The target was a prophage protein from Enterobacteriaceae.

Target sequence: MRDDRFNSLKQEFSGVPDDAADALSSISEIMRVAFFFLCTDERRDTGLNILDIAANYADFVTEAVLRKTTDGD

Starting minibinder sequence: MALFERYSERDRAELARLAGALLDAARSGDPARVRRRARRFRDFDRAHGGHISELMDVMAFLVYILLRRRNGPEAVPPEVLRRARRRRARIARQ

Predicted structure:
């Protein structure tokens, strides 16, 4: 992942859990909420927005974990 | 979907309306609207036995992200931030 994208994700998700276990639990629940909205015609765009947030959060945590192991953690 | 299976179709439609309005308020960047919509959402939860704490934690996370995009991190109400960072008690739901 490019550093400018990672820095953007880090800014977006500042202050939320970045460990894999807590993040995966949260992503699972966020995706269930996204699915709920995707199943309602009036709120499909809301569901898509939530799913995008879940995907970006997953990308953030994955890259944060990889950089931690690479940088000597 | 397990989060919403216990609700009738009418109650799911109302929940979708309340949750959607809360997210619309967050997207607008108006913390006062967020507080009003969150109150209505919490009132719905209480009326249905307070069994959606996991959904409320997800909603707080989403509200935090959306307000932060619009207003920066300093504009997010502290109670929203605290709830967005809290671990969830998943075992309490059946």
């Amino acid at each position: 992942m490019r550093d400018d994208r990672f820095n953007s994700l880090k800014q977006e998700f500042s202050g939320v859990p970045d460990d894999a276990a807590d993040a995966l639990s949260s992503i699972s629940e966020i995706m269930r909420v996204a699915f709920f909205f995707l199943c309602t015609d009036e709120r499909r765009d809301t569901g898509l927005n939530i799913l995008d947030i879940a995907a970006n959060y997953a990308d953030f945590v994955t890259e944060a974990v990889l950089r931690k192991t690479t940088d000597g953690d | 979907m397990a989060l919403f299976e216990r609700y009738s179709e009418r109650d799911r439609a109302e929940l979708a309306r309340l949750a959607g309005a809360l997210l619309d308020a967050a997207r607008s960047g108006d913390p006062a609207r967020v507080r009003r919509r969150a109150r209505r959402f919490r009132d719905f939860d209480r009326a249905h036995g307070g069994h959606i704490s996991e959904l409320m934690d997800v909603m707080a996370f989403l509200v935090y992200i959306l307000l932060r995009r619009r207003n920066g991190p300093e504009a997010v109400p502290p109670e929203v931030l605290r709830r967005a960072r809290r671990r969830r008690a998943r075992i309490a739901r059946q």

All structures and outcomes described here were computed rather than measured, and may not reflect real binding.

## Design 1: positions 12 and 68

The predicted effect of tryptophan in place of the binder's Arg12, with tyrosine in place of Arg68, was severely detrimental. Arg12, in helix 1, had rested against the target's Phe36, while Arg68, in helix 3, had hydrogen-bonded to the backbone of the target's Gln11. The variant could not be placed reliably on the target. Either ring may have fitted poorly where a flexible chain had been, and the starting sequence remained the working design.

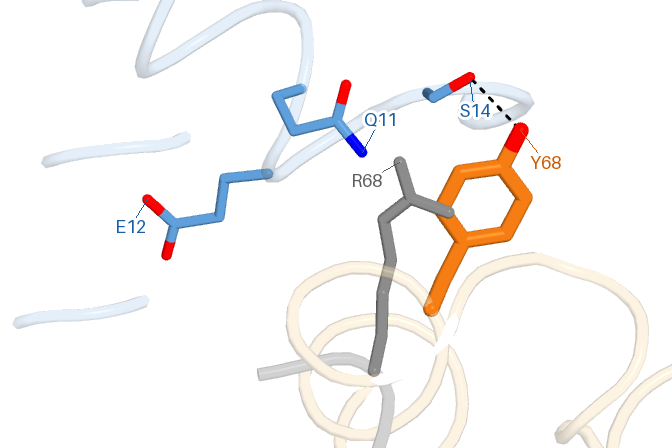
Tyrosine (orange, new) in place of Arg68 (gray, old), with the target's Gln11, Glu12 and Ser14 in blue. Only one of the repeated predictions is pictured each time, with dashes for its possible hydrogen bonds; the text counts only contacts that most of the models share.

## Design 2: position 61

Valine in place of Phe61 appeared to leave predicted affinity far lower. From helix 3, the phenylalanine had reached the target's Phe13, Val16, Ile30 and Tyr57, and without it no dependable complex emerged. Valine is also hydrophobic but much shorter, which suggested that this patch needed a side chain large enough to span it.

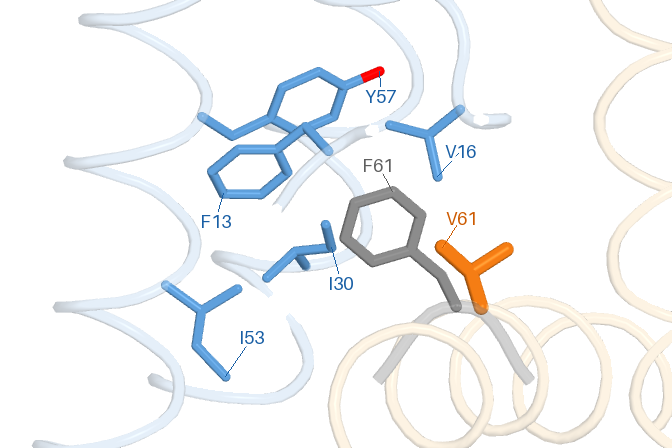
Valine in place of Phe61, beside the target's Phe13, Val16, Ile30, Ile53 and Tyr57.

## Design 3: positions 24 and 88

With asparagine in place of Asp24 and methionine in place of Arg88, the binder was expected to underperform the working design. Asp24, in helix 1, had formed a salt bridge with the target's Arg43, whereas Arg88, in helix 5, had no consistent partner. The new binding mode was uncertain. Neutralizing the aspartate was the likelier cause, although the edits were not separated.

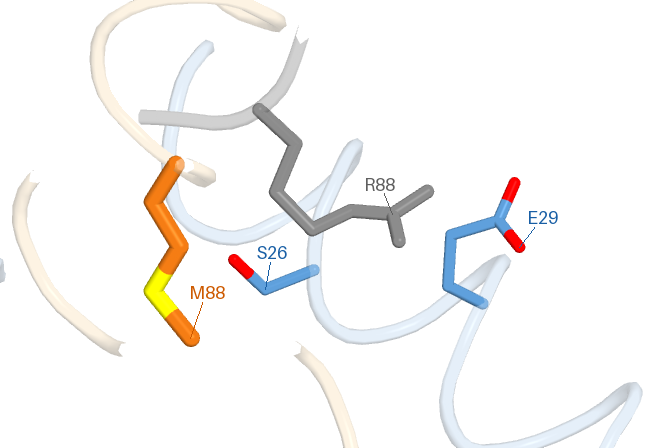
Methionine in place of Arg88, near the target's Ser26 and Glu29.

## Design 4: position 68

When histidine was put in place of Arg68, modelled binding persisted essentially unchanged. Histidine retained the hydrogen bond to the backbone of the target's Gln11 and added another to that of Glu12, while the binder's Met1 lost contact with the target's Arg32. A different hydrogen-bond donor could apparently serve here, but the edit was not kept.

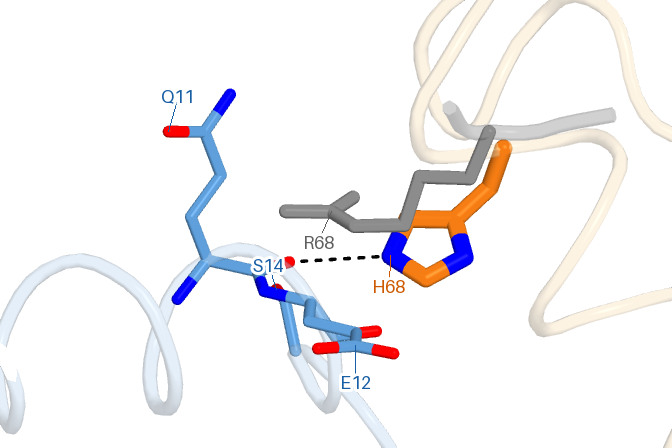
Histidine in place of Arg68, beside the target's Gln11, Glu12 and Ser14.

## Design 5: positions 16 and 24

With tyrosine in place of Ala16 and glutamate in place of Asp24, predicted binding deteriorated sharply. These helix 1 residues had engaged the target's Phe36 and Arg43, respectively, and the variant found no convincing position. Tyrosine may have crowded a closely fitting surface, or glutamate, though still acidic, may have been too long for the salt bridge.

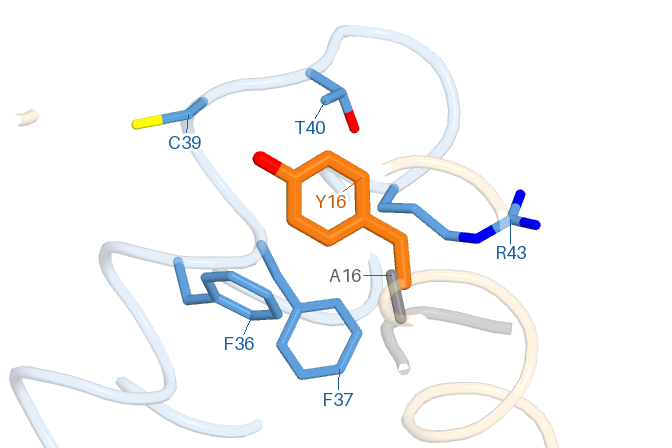
Tyrosine in place of Ala16, near the target's Phe36, Phe37, Cys39, Thr40 and Arg43.

## Design 6: positions 16 and 19

Once tryptophan stood in place of Ala16 and valine in place of Ala19, computed affinity was much lower. The alanines had lain against the target's Phe36 and Phe37, and no reliable complex formed after their enlargement. Together with the previous design, this suggested that small side chains let helix 1 approach the target's rings, although neither position was tested alone.

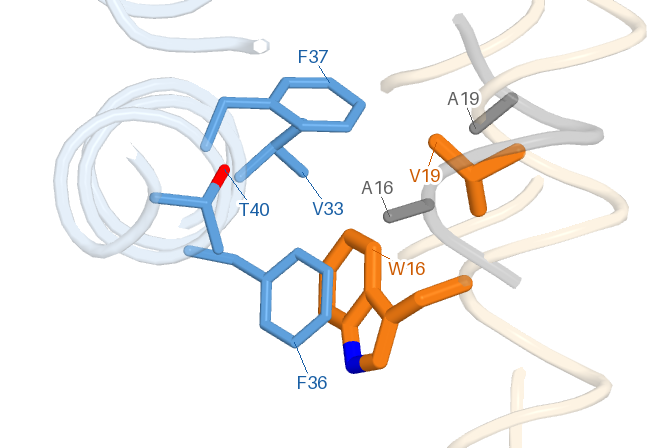
Tryptophan in place of Ala16 and valine in place of Ala19, facing the target's Val33, Phe36, Phe37 and Thr40.

## Design 7: positions 3 and 56

The predicted effect of phenylalanine in place of Leu3, with arginine in place of Met56, was favorable. Leu3, in the N-terminal loop, had only grazed the target's Glu29, Arg32 and Val33, whereas phenylalanine settled against Val33. Position 56, in helix 3, made no lasting contact in either form, and the binder's Arg88 now met the target's Pro17. The broader ring offered a plausible explanation, but could not be credited alone. Both edits entered the working design.

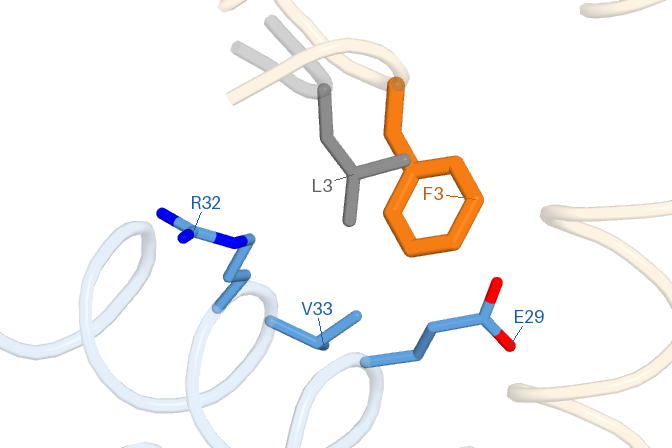
Phenylalanine in place of Leu3, beside the target's Glu29, Arg32 and Val33.

## Design 8: positions 27 and 62

Valine in place of Arg27, with arginine in place of Leu62, seemed to leave predicted affinity greatly reduced. Arg27, in helix 1, had merely brushed the target's Thr46 and Asn49, but Leu62, in helix 3, had nestled among its Ile30, Ile50 and Ile53. The variant's placement was unresolved. Burying a charge among isoleucines is costly and was probably the main difficulty.

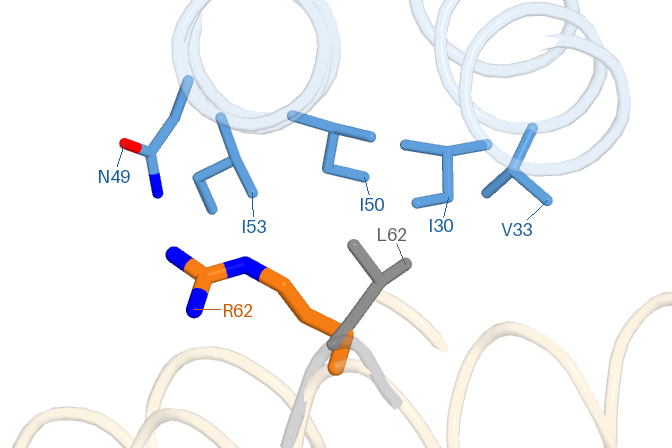
Arginine in place of Leu62, near the target's Ile30, Val33, Asn49, Ile50 and Ile53.

## Design 9: positions 62 and 85

A binder carrying phenylalanine in place of Leu62 and asparagine in place of Arg85 was expected to fall far short of the working design. Arg85, in a loop, had no regular contact to lose, and no trustworthy complex was obtained. Since phenylalanine preserved the hydrophobic character of position 62, the result hinted that the target's isoleucine cluster also selected for shape.

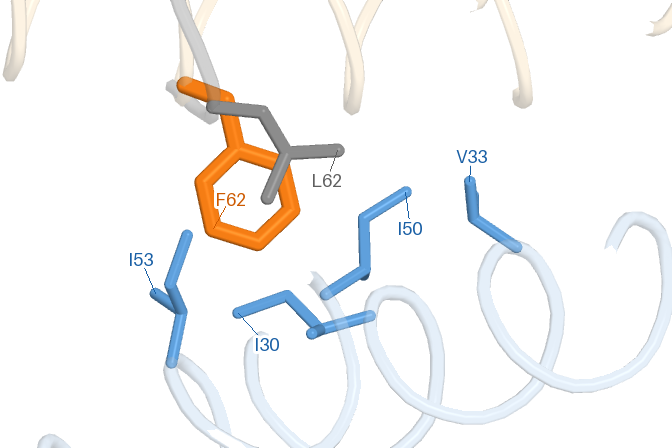
Phenylalanine in place of Leu62, facing the target's Ile30, Val33, Ile50 and Ile53.

## Design 10: positions 61 and 65

When threonine was put in place of Phe61 and tyrosine in place of Ile65, modelled binding weakened greatly. Phe61 had covered the target's Val16, Ile30 and Tyr57, and Ile65, a helical turn away, its Phe13 and Ile53. The variant did not dock with any certainty. Threonine, like valine earlier, was probably too small, so little could be concluded about the tyrosine.

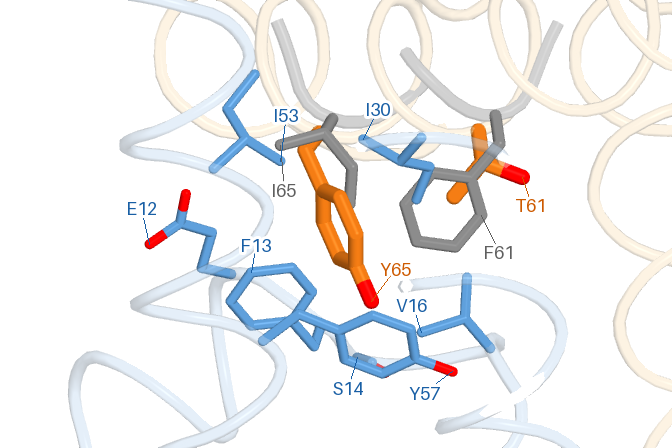
Threonine in place of Phe61 and tyrosine in place of Ile65, laid onto the earlier pose near the target's Glu12, Phe13, Val16, Ile30, Ile53 and Tyr57.

## Design 11: positions 62 and 69

With tryptophan in place of Leu62 and histidine in place of Arg69, predicted binding deteriorated severely, and no secure arrangement was found. Tryptophan may have overfilled the space among the target's isoleucines. Histidine, shorter and mostly uncharged, was also unlikely to sustain the salt bridge that Arg69 had made from helix 3 to the target's Glu12.

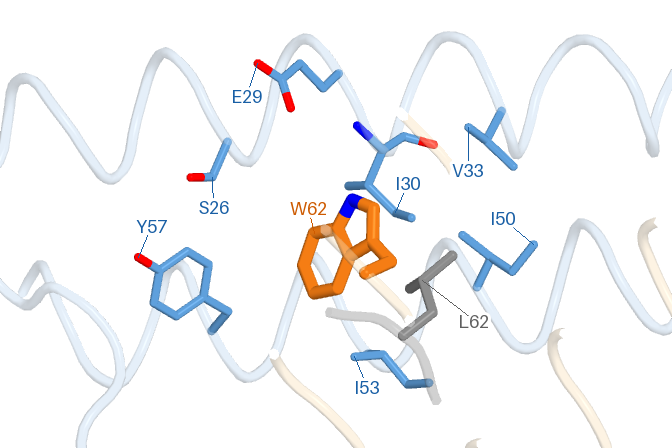
Tryptophan in place of Leu62, near target residues including Ile30, Val33, Ile50, Ile53 and Tyr57.

## Design 12: position 21

Once glutamate stood in place of Ala21, computed affinity was higher. Both side chains, on helix 1, only skimmed the target's Arg43. Elsewhere the binder's Met1 and Arg88 lost contact with the target's Phe35 and Pro17, respectively. The contacts therefore did not explain the gain, though longer-range attraction to Arg43 was possible. The glutamate was carried forward.

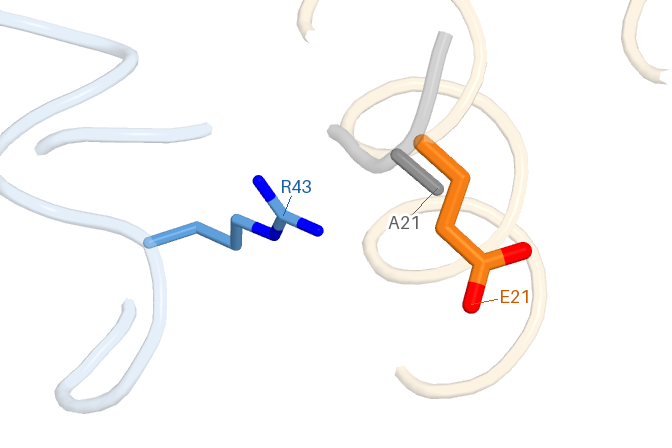
Glutamate in place of Ala21, near the target's Arg43.

## Design 13: position 27

The predicted effect of valine in place of Arg27, now on its own, was detrimental. Either residue made only glancing contact with the target's Asn49, leaving the loss unexplained at the interface, although valine does suit helices less well. The decline was smaller than in design 8, consistent with additional harm there from arginine at position 62.

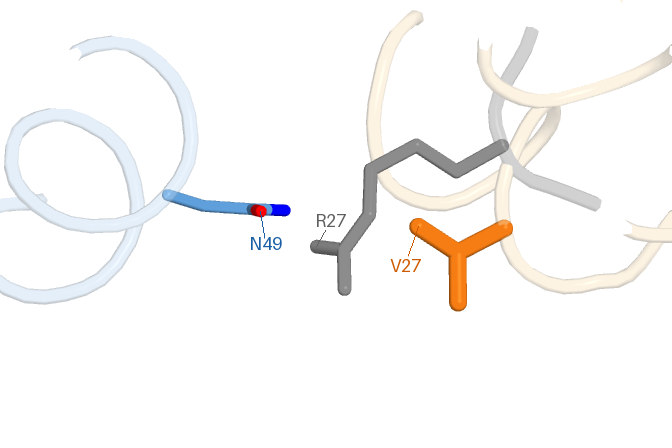
Valine in place of Arg27, near the target's Asn49.

## Design 14: positions 31 and 88

Phenylalanine in place of both Pro31 and Arg88 appeared to leave predicted affinity about where it was. Position 31, in helix 2, stayed out of the interface. In the working design, Arg88 had come to touch the target's Ser26 and form a salt bridge with its Glu29; Phe88 instead lay against its Val16 and Pro17. The binder's Arg68 also gained contact with the target's Glu12. These exchanges may have balanced out, and the pair was not adopted.

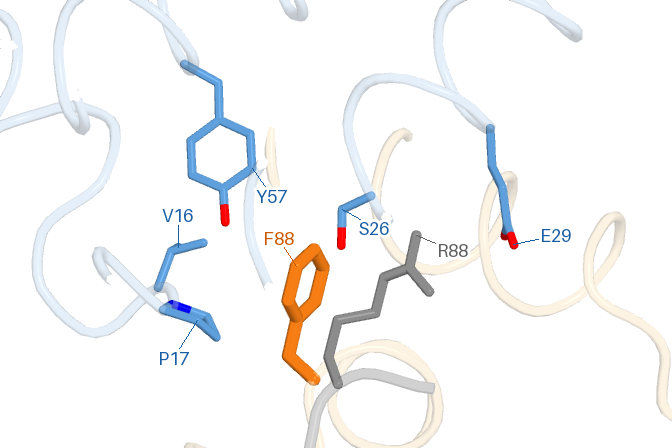
Phenylalanine in place of Arg88, near the target's Val16, Pro17, Ser26, Glu29 and Tyr57.

## Design 15: position 55

With isoleucine in place of Leu55, the binder was expected to trail the working design. The leucine, in helix 3, had lightly touched the target's Val33, and isoleucine made no persistent contact. So marginal a contact hardly explained the loss; branching close to the backbone may also have disturbed the helix.

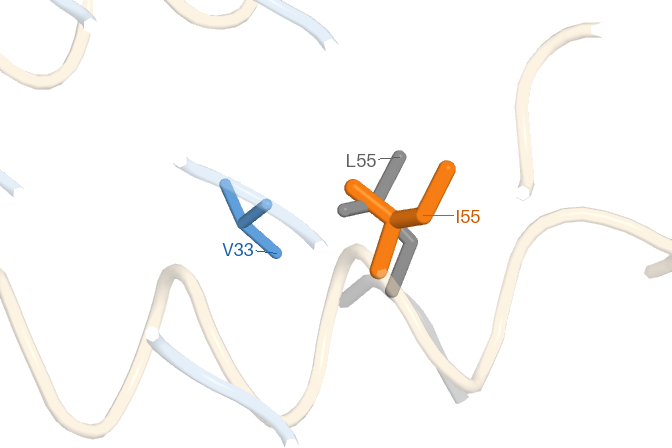
Isoleucine in place of Leu55, near the target's Val33.

## Design 16: positions 3 and 61

When methionine was put in place of Phe3 and isoleucine in place of Phe61, modelled binding weakened markedly. Position 3 moved from the target's Glu29 and Val33 to its Arg32. Ile61 lost the target's Tyr57 and only brushed its Val16, Ser26 and Ile30, while the binder's Tyr64 gained contact with the target's Ser14. Methionine may have contributed, but a smaller residue at position 61 again seemed unable to fill the patch.

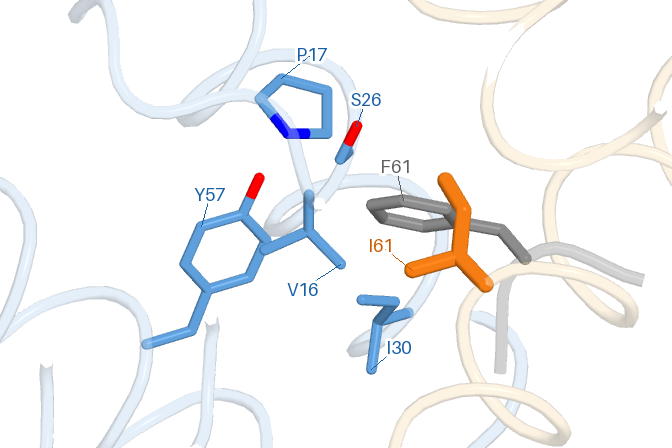
Isoleucine in place of Phe61, near the target's Val16, Pro17, Ser26, Ile30 and Tyr57.

## Design 17: positions 52 and 88

With proline in place of Ile52 and phenylalanine in place of Arg88, predicted binding improved. Position 52, in a loop, had no stable target contact before or after, and position 88 gave up the target's Ser26 and Glu29 without finding new partners. The binder shifted, however, bringing Ile65 and Arg68 against the target's Glu12 and giving Arg69 a salt bridge to the target's Asp52. Proline may have stiffened the loop in a useful conformation, but neither edit was isolated. Both were kept.

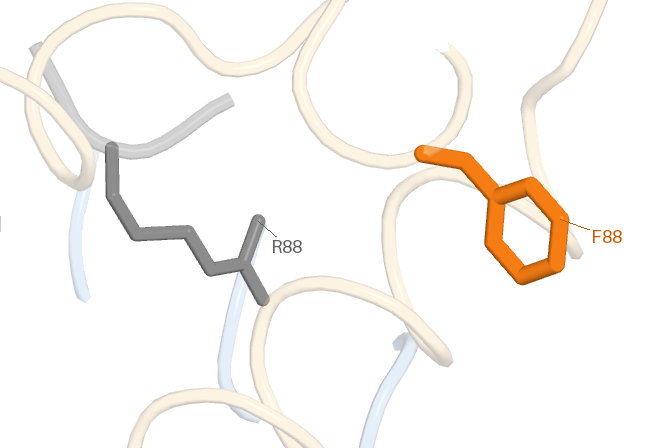
Phenylalanine in place of Arg88, with the old binder laid onto the new pose and no target residue close enough to draw.

## The final design

Design 17 was the best overall, with a confidently modelled interface and far better predicted binding than the start. It carried Phe3, Glu21, Pro52, Arg56 and Phe88.

Final sequence: MAFFERYSERDRAELARLAGELLDAARSGDPARVRRRARRFRDFDRAHGGHPSELRDVMAFLVYILLRRRNGPEAVPPEVLRRARRRFARIARQ

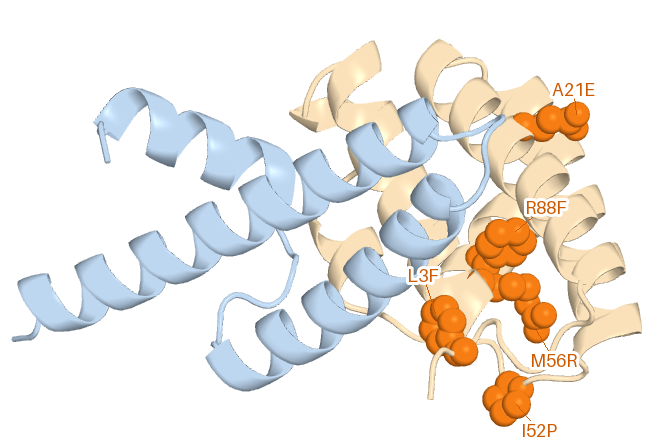
The final complex, with the target pale blue, the binder pale orange and the side chains that differ from the start as orange spheres.

The predictions favored a hydrophobic center on the binder's helix 3: a large aromatic residue at position 61 for the target's Phe13, Val16, Ile30 and Tyr57, leucine at 62 for its Ile50 and Ile53, and aliphatic neighbors at 58, 65 and 66. The target's Val33, Phe36 and Phe37 were best served by the binder's Phe3 and Phe4, small alanines at 16 and 19, and flanking Arg12 and Leu23.

Around this center, they favored acidic residues at binder positions 21 and 24 near the target's Arg43, a donor at 68 for the target's backbone around Gln11, and arginine at 69 for its Glu12 and Asp52. They argued most directly against shrinking Phe61 or introducing the branched Val27 or Ile55. On the weaker evidence of paired edits, they also disfavored charge or aromatic bulk at 62, enlarging the two alanines and replacing Asp24.